# Designing a nanobody against an HPF/RaiA protein

The target is an HPF/RaiA family ribosome-associated protein from Aromatoleum.

Target sequence: MEVLVEAPRRTASRLSKAIHARLRFALRRLGWLVPRAVVRLSEVERDAGDAGKRCEVRLNVVGTGDVVVAATSRDWLQSIDDALRSAARRLERKYRRVYAG

Starting nanobody, numbered sequentially along the chain: EVQLVESGGGLVQAGGSLRLSCVASGITIEYSANAWYRQPPGNERDWVATIRGSIKLYADSVKGRFTVSRDNAKNTLYLQMNSLEPEDTATYYCWDDDANIWGQGTLVTVSS

Modelled complex:
Amino acid sequence: MEVLVEAPRRTASRLSKAIHARLRFALRRLGWLVPRAVVRLSEVERDAGDAGKRCEVRLNVVGTGDVVVAATSRDWLQSIDDALRSAARRLERKYRRVYAG
Amino acid sequence: EVQLVESGGGLVQAGGSLRLSCVASGITIEYSANAWYRQPPGNERDWVATIRGSIKLYADSVKGRFTVSRDNAKNTLYLQMNSLEPEDTATYYCWDDDANIWGQGTLVTVSS
């Protein structure tokens, strides 16, 4: 699985190793279906002035359309874990519907 | 030492057939997922086919023409390529999921 991390320069440098490890763990059962994953980190501003840390995960899934999910939190690792959990659940449903069923 | 070694590439005319082999050593592929990828000249590596147990998956561009298979006794992955087109010209790589390793590639050239 090829993993691409797209983020502001300092954030990507700090978090890349953690993202790779967490992604590998989240996809440990079905990662063989995912030749490429893109994890995009961005900061979003909310009306209350709070900075949101958004993680978008795109999984290229062999033989079918992509899984695209996102999560926002005040903490990068929280938003990453939330997005990865959502991506893993989506991949599980796609697997049962398209491949195992 | 864990290795994957592809063979069976060559020059073939459009409409022809080739069978690629990928011999694994240092690992057992039977319970892993294995895949074929290809890299056309000057382009990125594209997925071709994946096998895991009884499950076989194919890229739309090769469905009905290519068949992936394994011989577990020989620890070997195969790609049968029929009805070859010039667009199938590429270096073909095999991949093993458990070891996360690639072979060195075998060149397939399909001429008009």

All structures and binding changes here are computational predictions rather than experimental observations.

## 1. Binder Ala33 and Leu57

Binder Ala33 rests against target Trp32, and binder Leu57 against target Tyr99. With arginine in place of Ala33 and phenylalanine in place of Leu57, is predicted binding worse than for the starting design?

Yes, far worse. No reliable binding arrangement emerges. Arginine may be too long for alanine's spot, but the two substitutions cannot be judged separately.

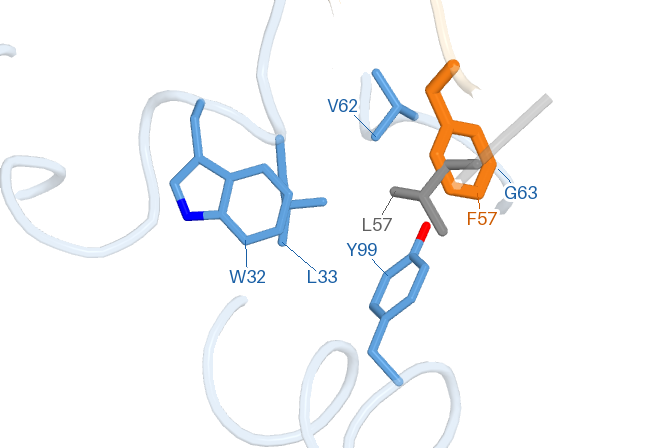
Phenylalanine in place of Leu57 near target Trp32, Val62 and Tyr99, with the old side chain gray, the new one orange and target residues blue. Only one of the repeated predictions is pictured each time, with dashes for its possible hydrogen bonds; some don't hold up in repeat predictions, and the text doesn't count them.

## 2. Binder Arg52

Arg52, in CDR2, lies against target Trp32. Is predicted binding impaired by phenylalanine in its place?

Yes, severely, and the complex becomes uncertain. Arginine can lay its flat, positive tip over a tryptophan ring, an attraction that a neutral ring may fail to replace.

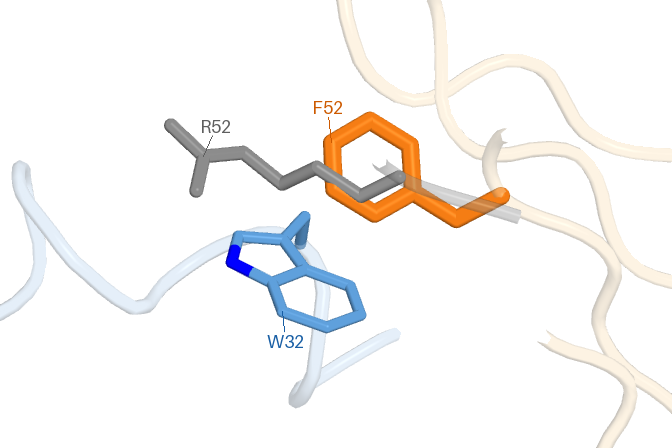
Phenylalanine in place of Arg52, with target Trp32.

## 3. Binder Leu57

Leu57, also in CDR2, meets target Tyr99. With asparagine in its place, is the variant expected to bind less or more avidly than the running best?

Much less avidly. The model cannot place it with confidence. Asparagine is close to leucine in size but polar, which suggests that this patch needs a nonpolar partner.

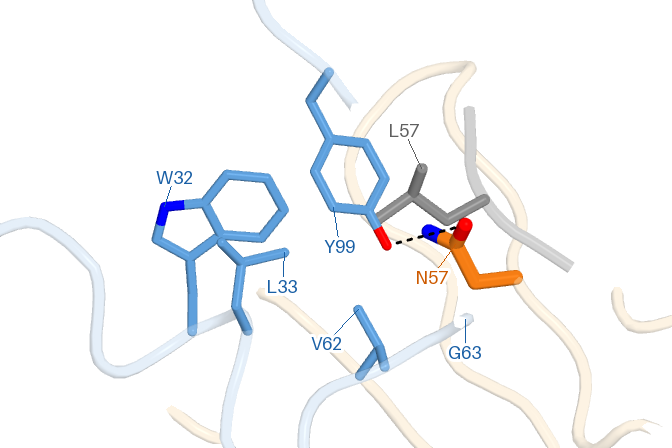
Asparagine in place of Leu57, near target Trp32, Val62 and Tyr99.

## 4. Binder Arg52 and Ile55

Arg52 contacts target Trp32, while Ile55 only grazes target Trp32 and Tyr95. True or false: serine in place of Arg52, with phenylalanine in place of Ile55, would boost predicted affinity?

False; it falls sharply, leaving no dependable model of the complex. Serine probably cannot cover the tryptophan as arginine does, though either substitution could be responsible.

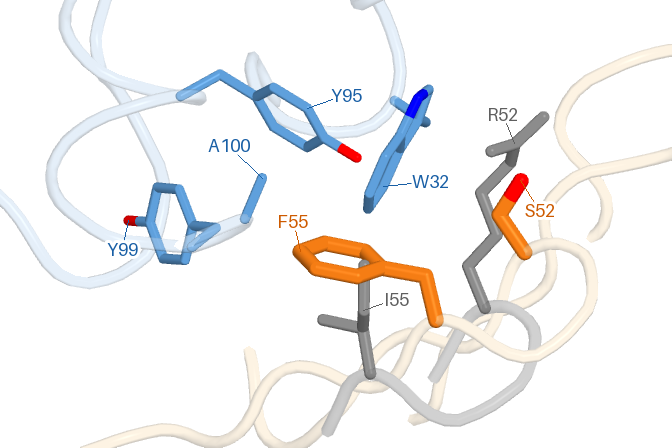
Serine in place of Arg52 and phenylalanine in place of Ile55, with target Trp32, Tyr95 and Tyr99.

## 5. Binder Arg52

This variant has isoleucine in place of Arg52, which sits against target Trp32. Is it predicted to be worse at binding than the running best?

Yes, much worse, and its position on the target is unresolved. Neither an aromatic nor a branched nonpolar side chain stands in for arginine, so its reach or charge probably matters.

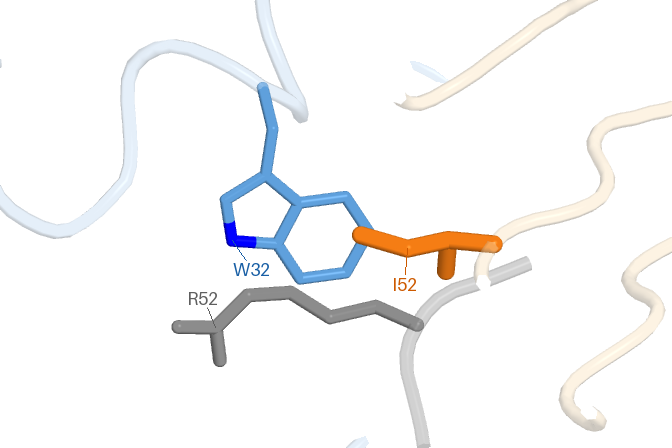
Isoleucine in place of Arg52, with target Trp32.

## 6. Binder Asp97

Asp97, in CDR3, touches target Trp32. Is computed binding impaired by leucine in its place?

Yes, badly. The variant finds no convincing fit. Leucine might seem a natural neighbor for tryptophan, but nonpolar character alone appears insufficient here.

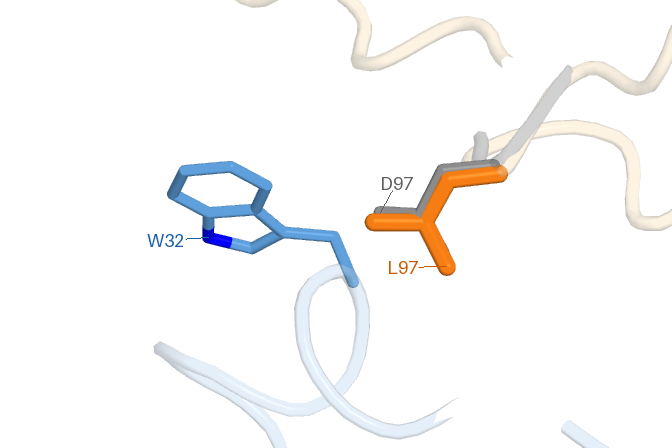
Leucine in place of Asp97, with target Trp32 and the variant laid onto the earlier design's pose.

## 7. Binder Tyr58

Tyr58, in CDR2, makes no lasting contact with the target. Would serine in its place give less or more avid predicted binding?

Neither; the two are about equal. Serine also stays clear of the target, which likely explains the tolerance. The running best keeps Tyr58.

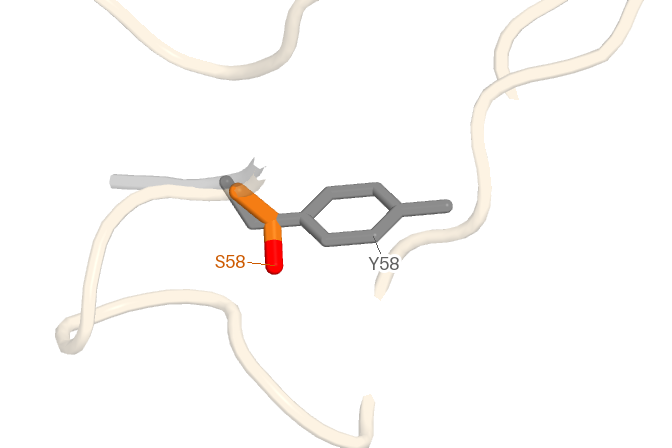
Serine in place of Tyr58, with no target residue close enough to draw.

## 8. Binder Ala33

Ala33, in CDR1, presses against target Trp32. True or false: valine in its place would raise predicted affinity?

False; it drops steeply, and no trustworthy complex forms in the model. Valine adds just two methyl groups, so space beside the tryptophan seems very tight.

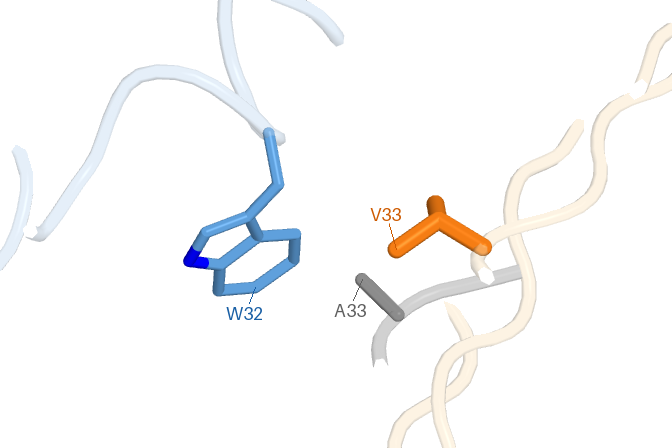
Valine in place of Ala33, with target Trp32.

## 9. Binder Asp97

Here phenylalanine is in place of Asp97, which contacts target Trp32. Is the variant expected to bind worse than the running best?

No, better, and it becomes the running best. Phe97 lies against target Arg28, Gly31 and Trp32, while binder Arg45 gains a salt bridge to target Glu2. Glycine has no side chain, so a flat ring can approach the helix closely there. That shape may explain why phenylalanine suits this position and leucine does not.

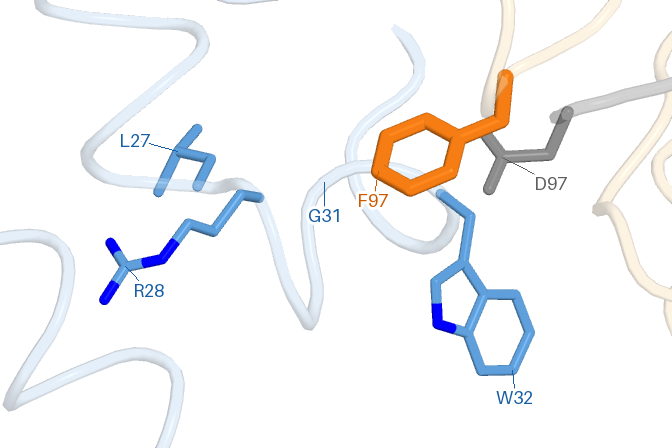
Phenylalanine in place of Asp97, with target Leu27, Arg28, Gly31 and Trp32.

## 10. Binder Phe97

Phe97 covers target Arg28, Gly31 and Trp32. Is predicted binding impaired by methionine in its place?

Yes, greatly, and the binder's placement becomes doubtful. Methionine is nonpolar but flexible, and presumably cannot supply the ring's broad, rigid face.

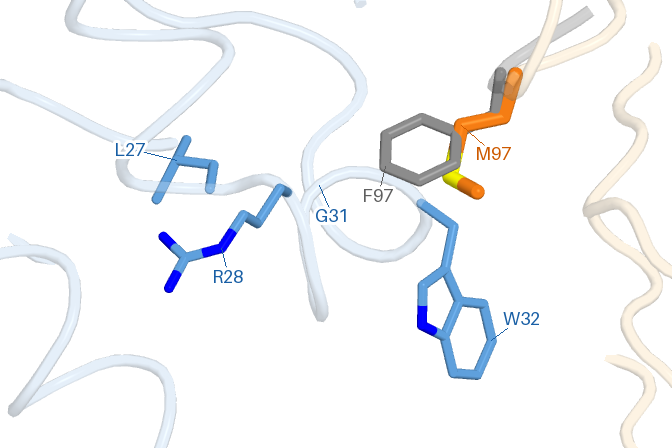
Methionine in place of Phe97, with target Arg28, Gly31 and Trp32.

## 11. Binder Asn100

Asn100, in CDR3, only brushes target Arg24. With aspartate in its place, does the modelled variant bind less or more avidly than the running best?

More avidly, so the substitution is carried forward. Asp100 settles against target Arg24. It keeps nearly the same shape but adds a negative charge, which plausibly attracts the arginine, although no salt bridge is identified.

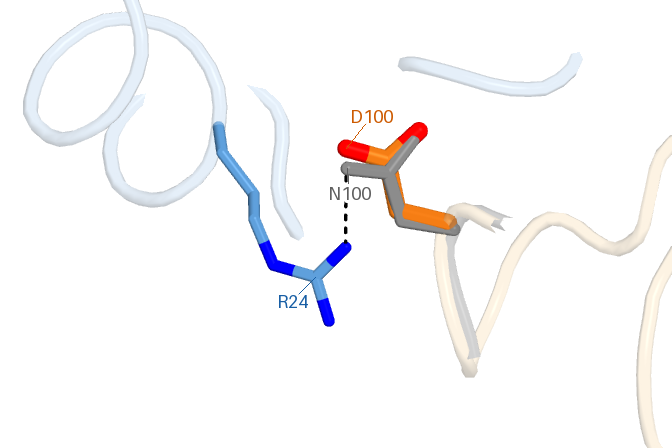
Aspartate in place of Asn100, with target Arg24.

## 12. Binder Ser32

Ser32, in CDR1, has no consistent target contact. True or false: alanine in its place would boost computed affinity?

False; it goes down a long way. Ala32 makes no steady contact either, yet binder Ile55 loses the contact it has by now made with target Trp32. The serine hydroxyl may help shape the binder's loops, but the contacts do not establish this.

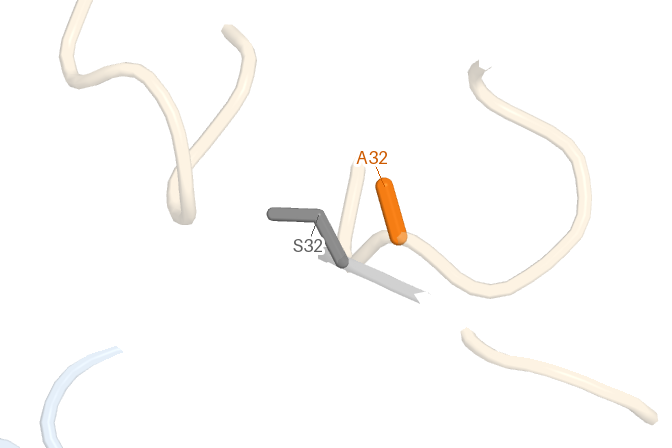
Alanine in place of Ser32, with no target residue near enough to show.

## 13. Binder Phe97

Methionine is again put in place of Phe97, the partner of target Arg28, Gly31 and Trp32, this time with binder Asp100 present. Is predicted binding worse than for the running best?

Yes, far worse, again without a reliable complex. Asp100 apparently cannot compensate for the missing ring.

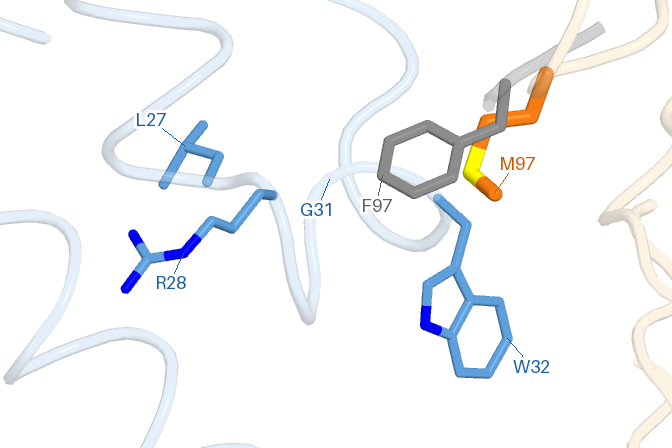
Methionine in place of Phe97, beside target Arg28, Gly31 and Trp32.

## 14. Binder Ile55

Ile55, in CDR2, rests on target Trp32. Is modelled binding impaired by phenylalanine in its place?

Yes, heavily, even though Phe55 touches both target Trp32 and Tyr99. The contacts alone do not explain the loss; the larger ring may strain the surrounding fit.

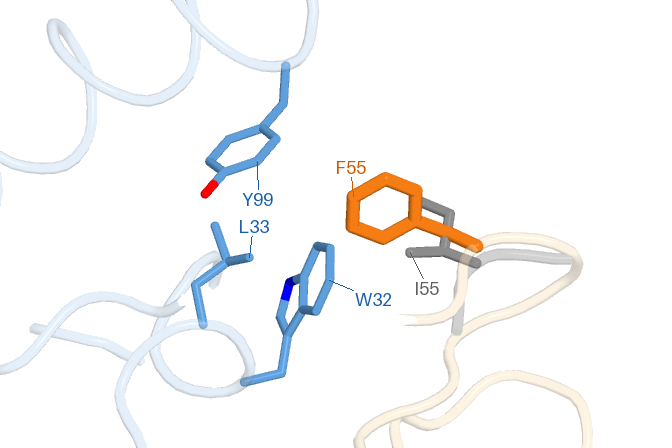
Phenylalanine in place of Ile55, with target Trp32, Leu33 and Tyr99.

## 15. Binder Asp100

Asp100 sits against target Arg24. Is a variant with glutamine in its place predicted to bind less or more avidly than the running best?

Less avidly. Gln100 keeps no steady target contact. Hydrogen bonds also disappear between the binder's Asp98 backbone and target Arg24, and between binder Tyr37 and the backbone of target Met1 and Pro35. Both neutral amides trail aspartate, which points to a role for negative charge.

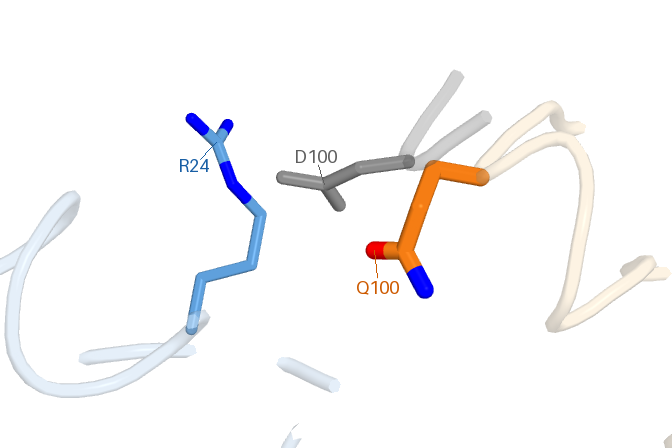
Glutamine in place of Asp100, with target Arg24.

## 16. Binder Ile55

Ile55 contacts target Trp32. True or false: valine in its place would increase predicted affinity?

False; it stays about level, and the running best keeps Ile55. Val55 still reaches the tryptophan, so a compact, branched side chain seems sufficient.

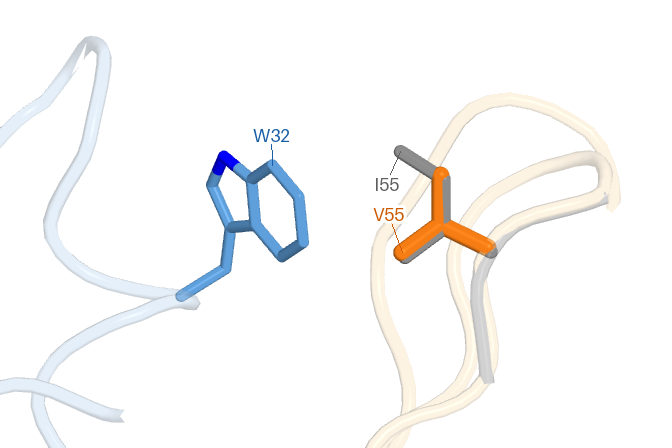
Valine in place of Ile55, with target Trp32.

## 17. Binder Leu57 and Ala99

Leu57 now leans on target Val62, and binder Ala99, in CDR3, lightly touches target Arg24. With phenylalanine in place of Leu57 and serine in place of Ala99, is predicted binding worse than for the running best?

No, it is better, and both substitutions are kept. Phe57 spans target Trp32, Leu33, Val62 and Tyr99, while Ser99 still only skims target Arg24. Binder Phe97 gains a backbone hydrogen bond to target Arg24, binder Trp102 meets target Met1, and binder Ile55 leaves target Trp32.

The ring may fill the nonpolar patch more fully, but neither substitution is tested alone, so neither can take the credit. Phe57 also appears in variant 1, there with Arg33 and without the CDR3 changes, so its value may depend on context.

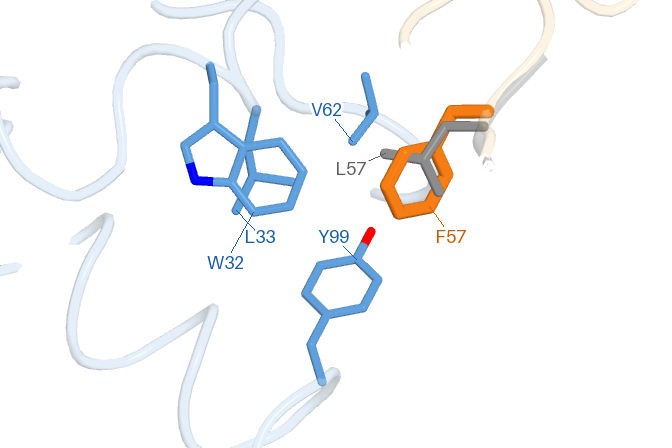
Phenylalanine in place of Leu57, with target Trp32, Leu33, Val62 and Tyr99.

## 18. Binder Ala33

Ala33 remains against target Trp32. Is predicted binding impaired by tryptophan in its place?

Yes, severely. The binder adopts a different pose, in which its Trp33 contacts target Trp32, Tyr95 and Tyr99 and hydrogen-bonds to that Tyr95. The bulky ring probably cannot fit the original arrangement, and the new contacts do not appear to make up for leaving it.

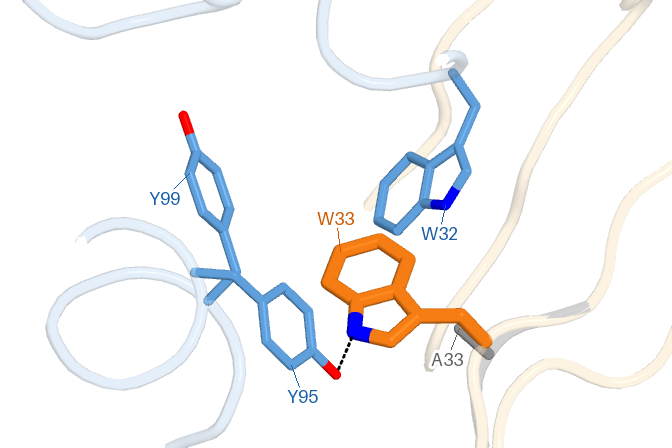
Tryptophan in place of Ala33, with target Trp32, Tyr95 and Tyr99 and the old binder laid onto the new pose.

## What this target wants from a binder

The best design is variant 17, carrying Phe57, Phe97, Ser99 and Asp100. It is predicted to bind far better than the starting nanobody, and its interface is modelled with confidence.

Final sequence: EVQLVESGGGLVQAGGSLRLSCVASGITIEYSANAWYRQPPGNERDWVATIRGSIKFYADSVKGRFTVSRDNAKNTLYLQMNSLEPEDTATYYCWDFDSDIWGQGTLVTVSS

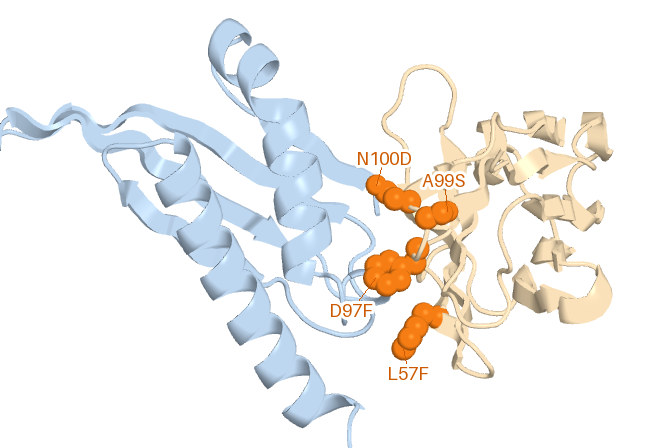
The whole final complex, with the target pale blue, the binder pale orange and side chains that differ from the start as orange spheres.

The predictions favor surrounding target Trp32 with a small alanine at binder position 33, arginine at 52 and a flat phenylalanine ring at 97. Position 57 appears to need a nonpolar side chain; phenylalanine, accompanied by Ser99, also reaches target Leu33, Val62 and Tyr99. Target Arg24 prefers aspartate at binder position 100 and forms hydrogen bonds with the binder's backbone at 97 and 98.

Other contacts, never tested by substitution, complete the modelled interface. Binder Tyr37 hydrogen-bonds to the backbone of target Met1 and Pro35, binder Trp47 covers target Pro35 and Val62, and binder Trp95 and Trp102 meet target Met1. Salt bridges join binder Glu44 to target Arg36 and binder Arg45 to target Glu2.

In the binder, the predictions argue against extra bulk at 33 or 55, replacing Arg52, asparagine at 57, leucine or methionine at 97, and neutral amides at 100. They also favor keeping Ser32, although it makes no steady contact with the target.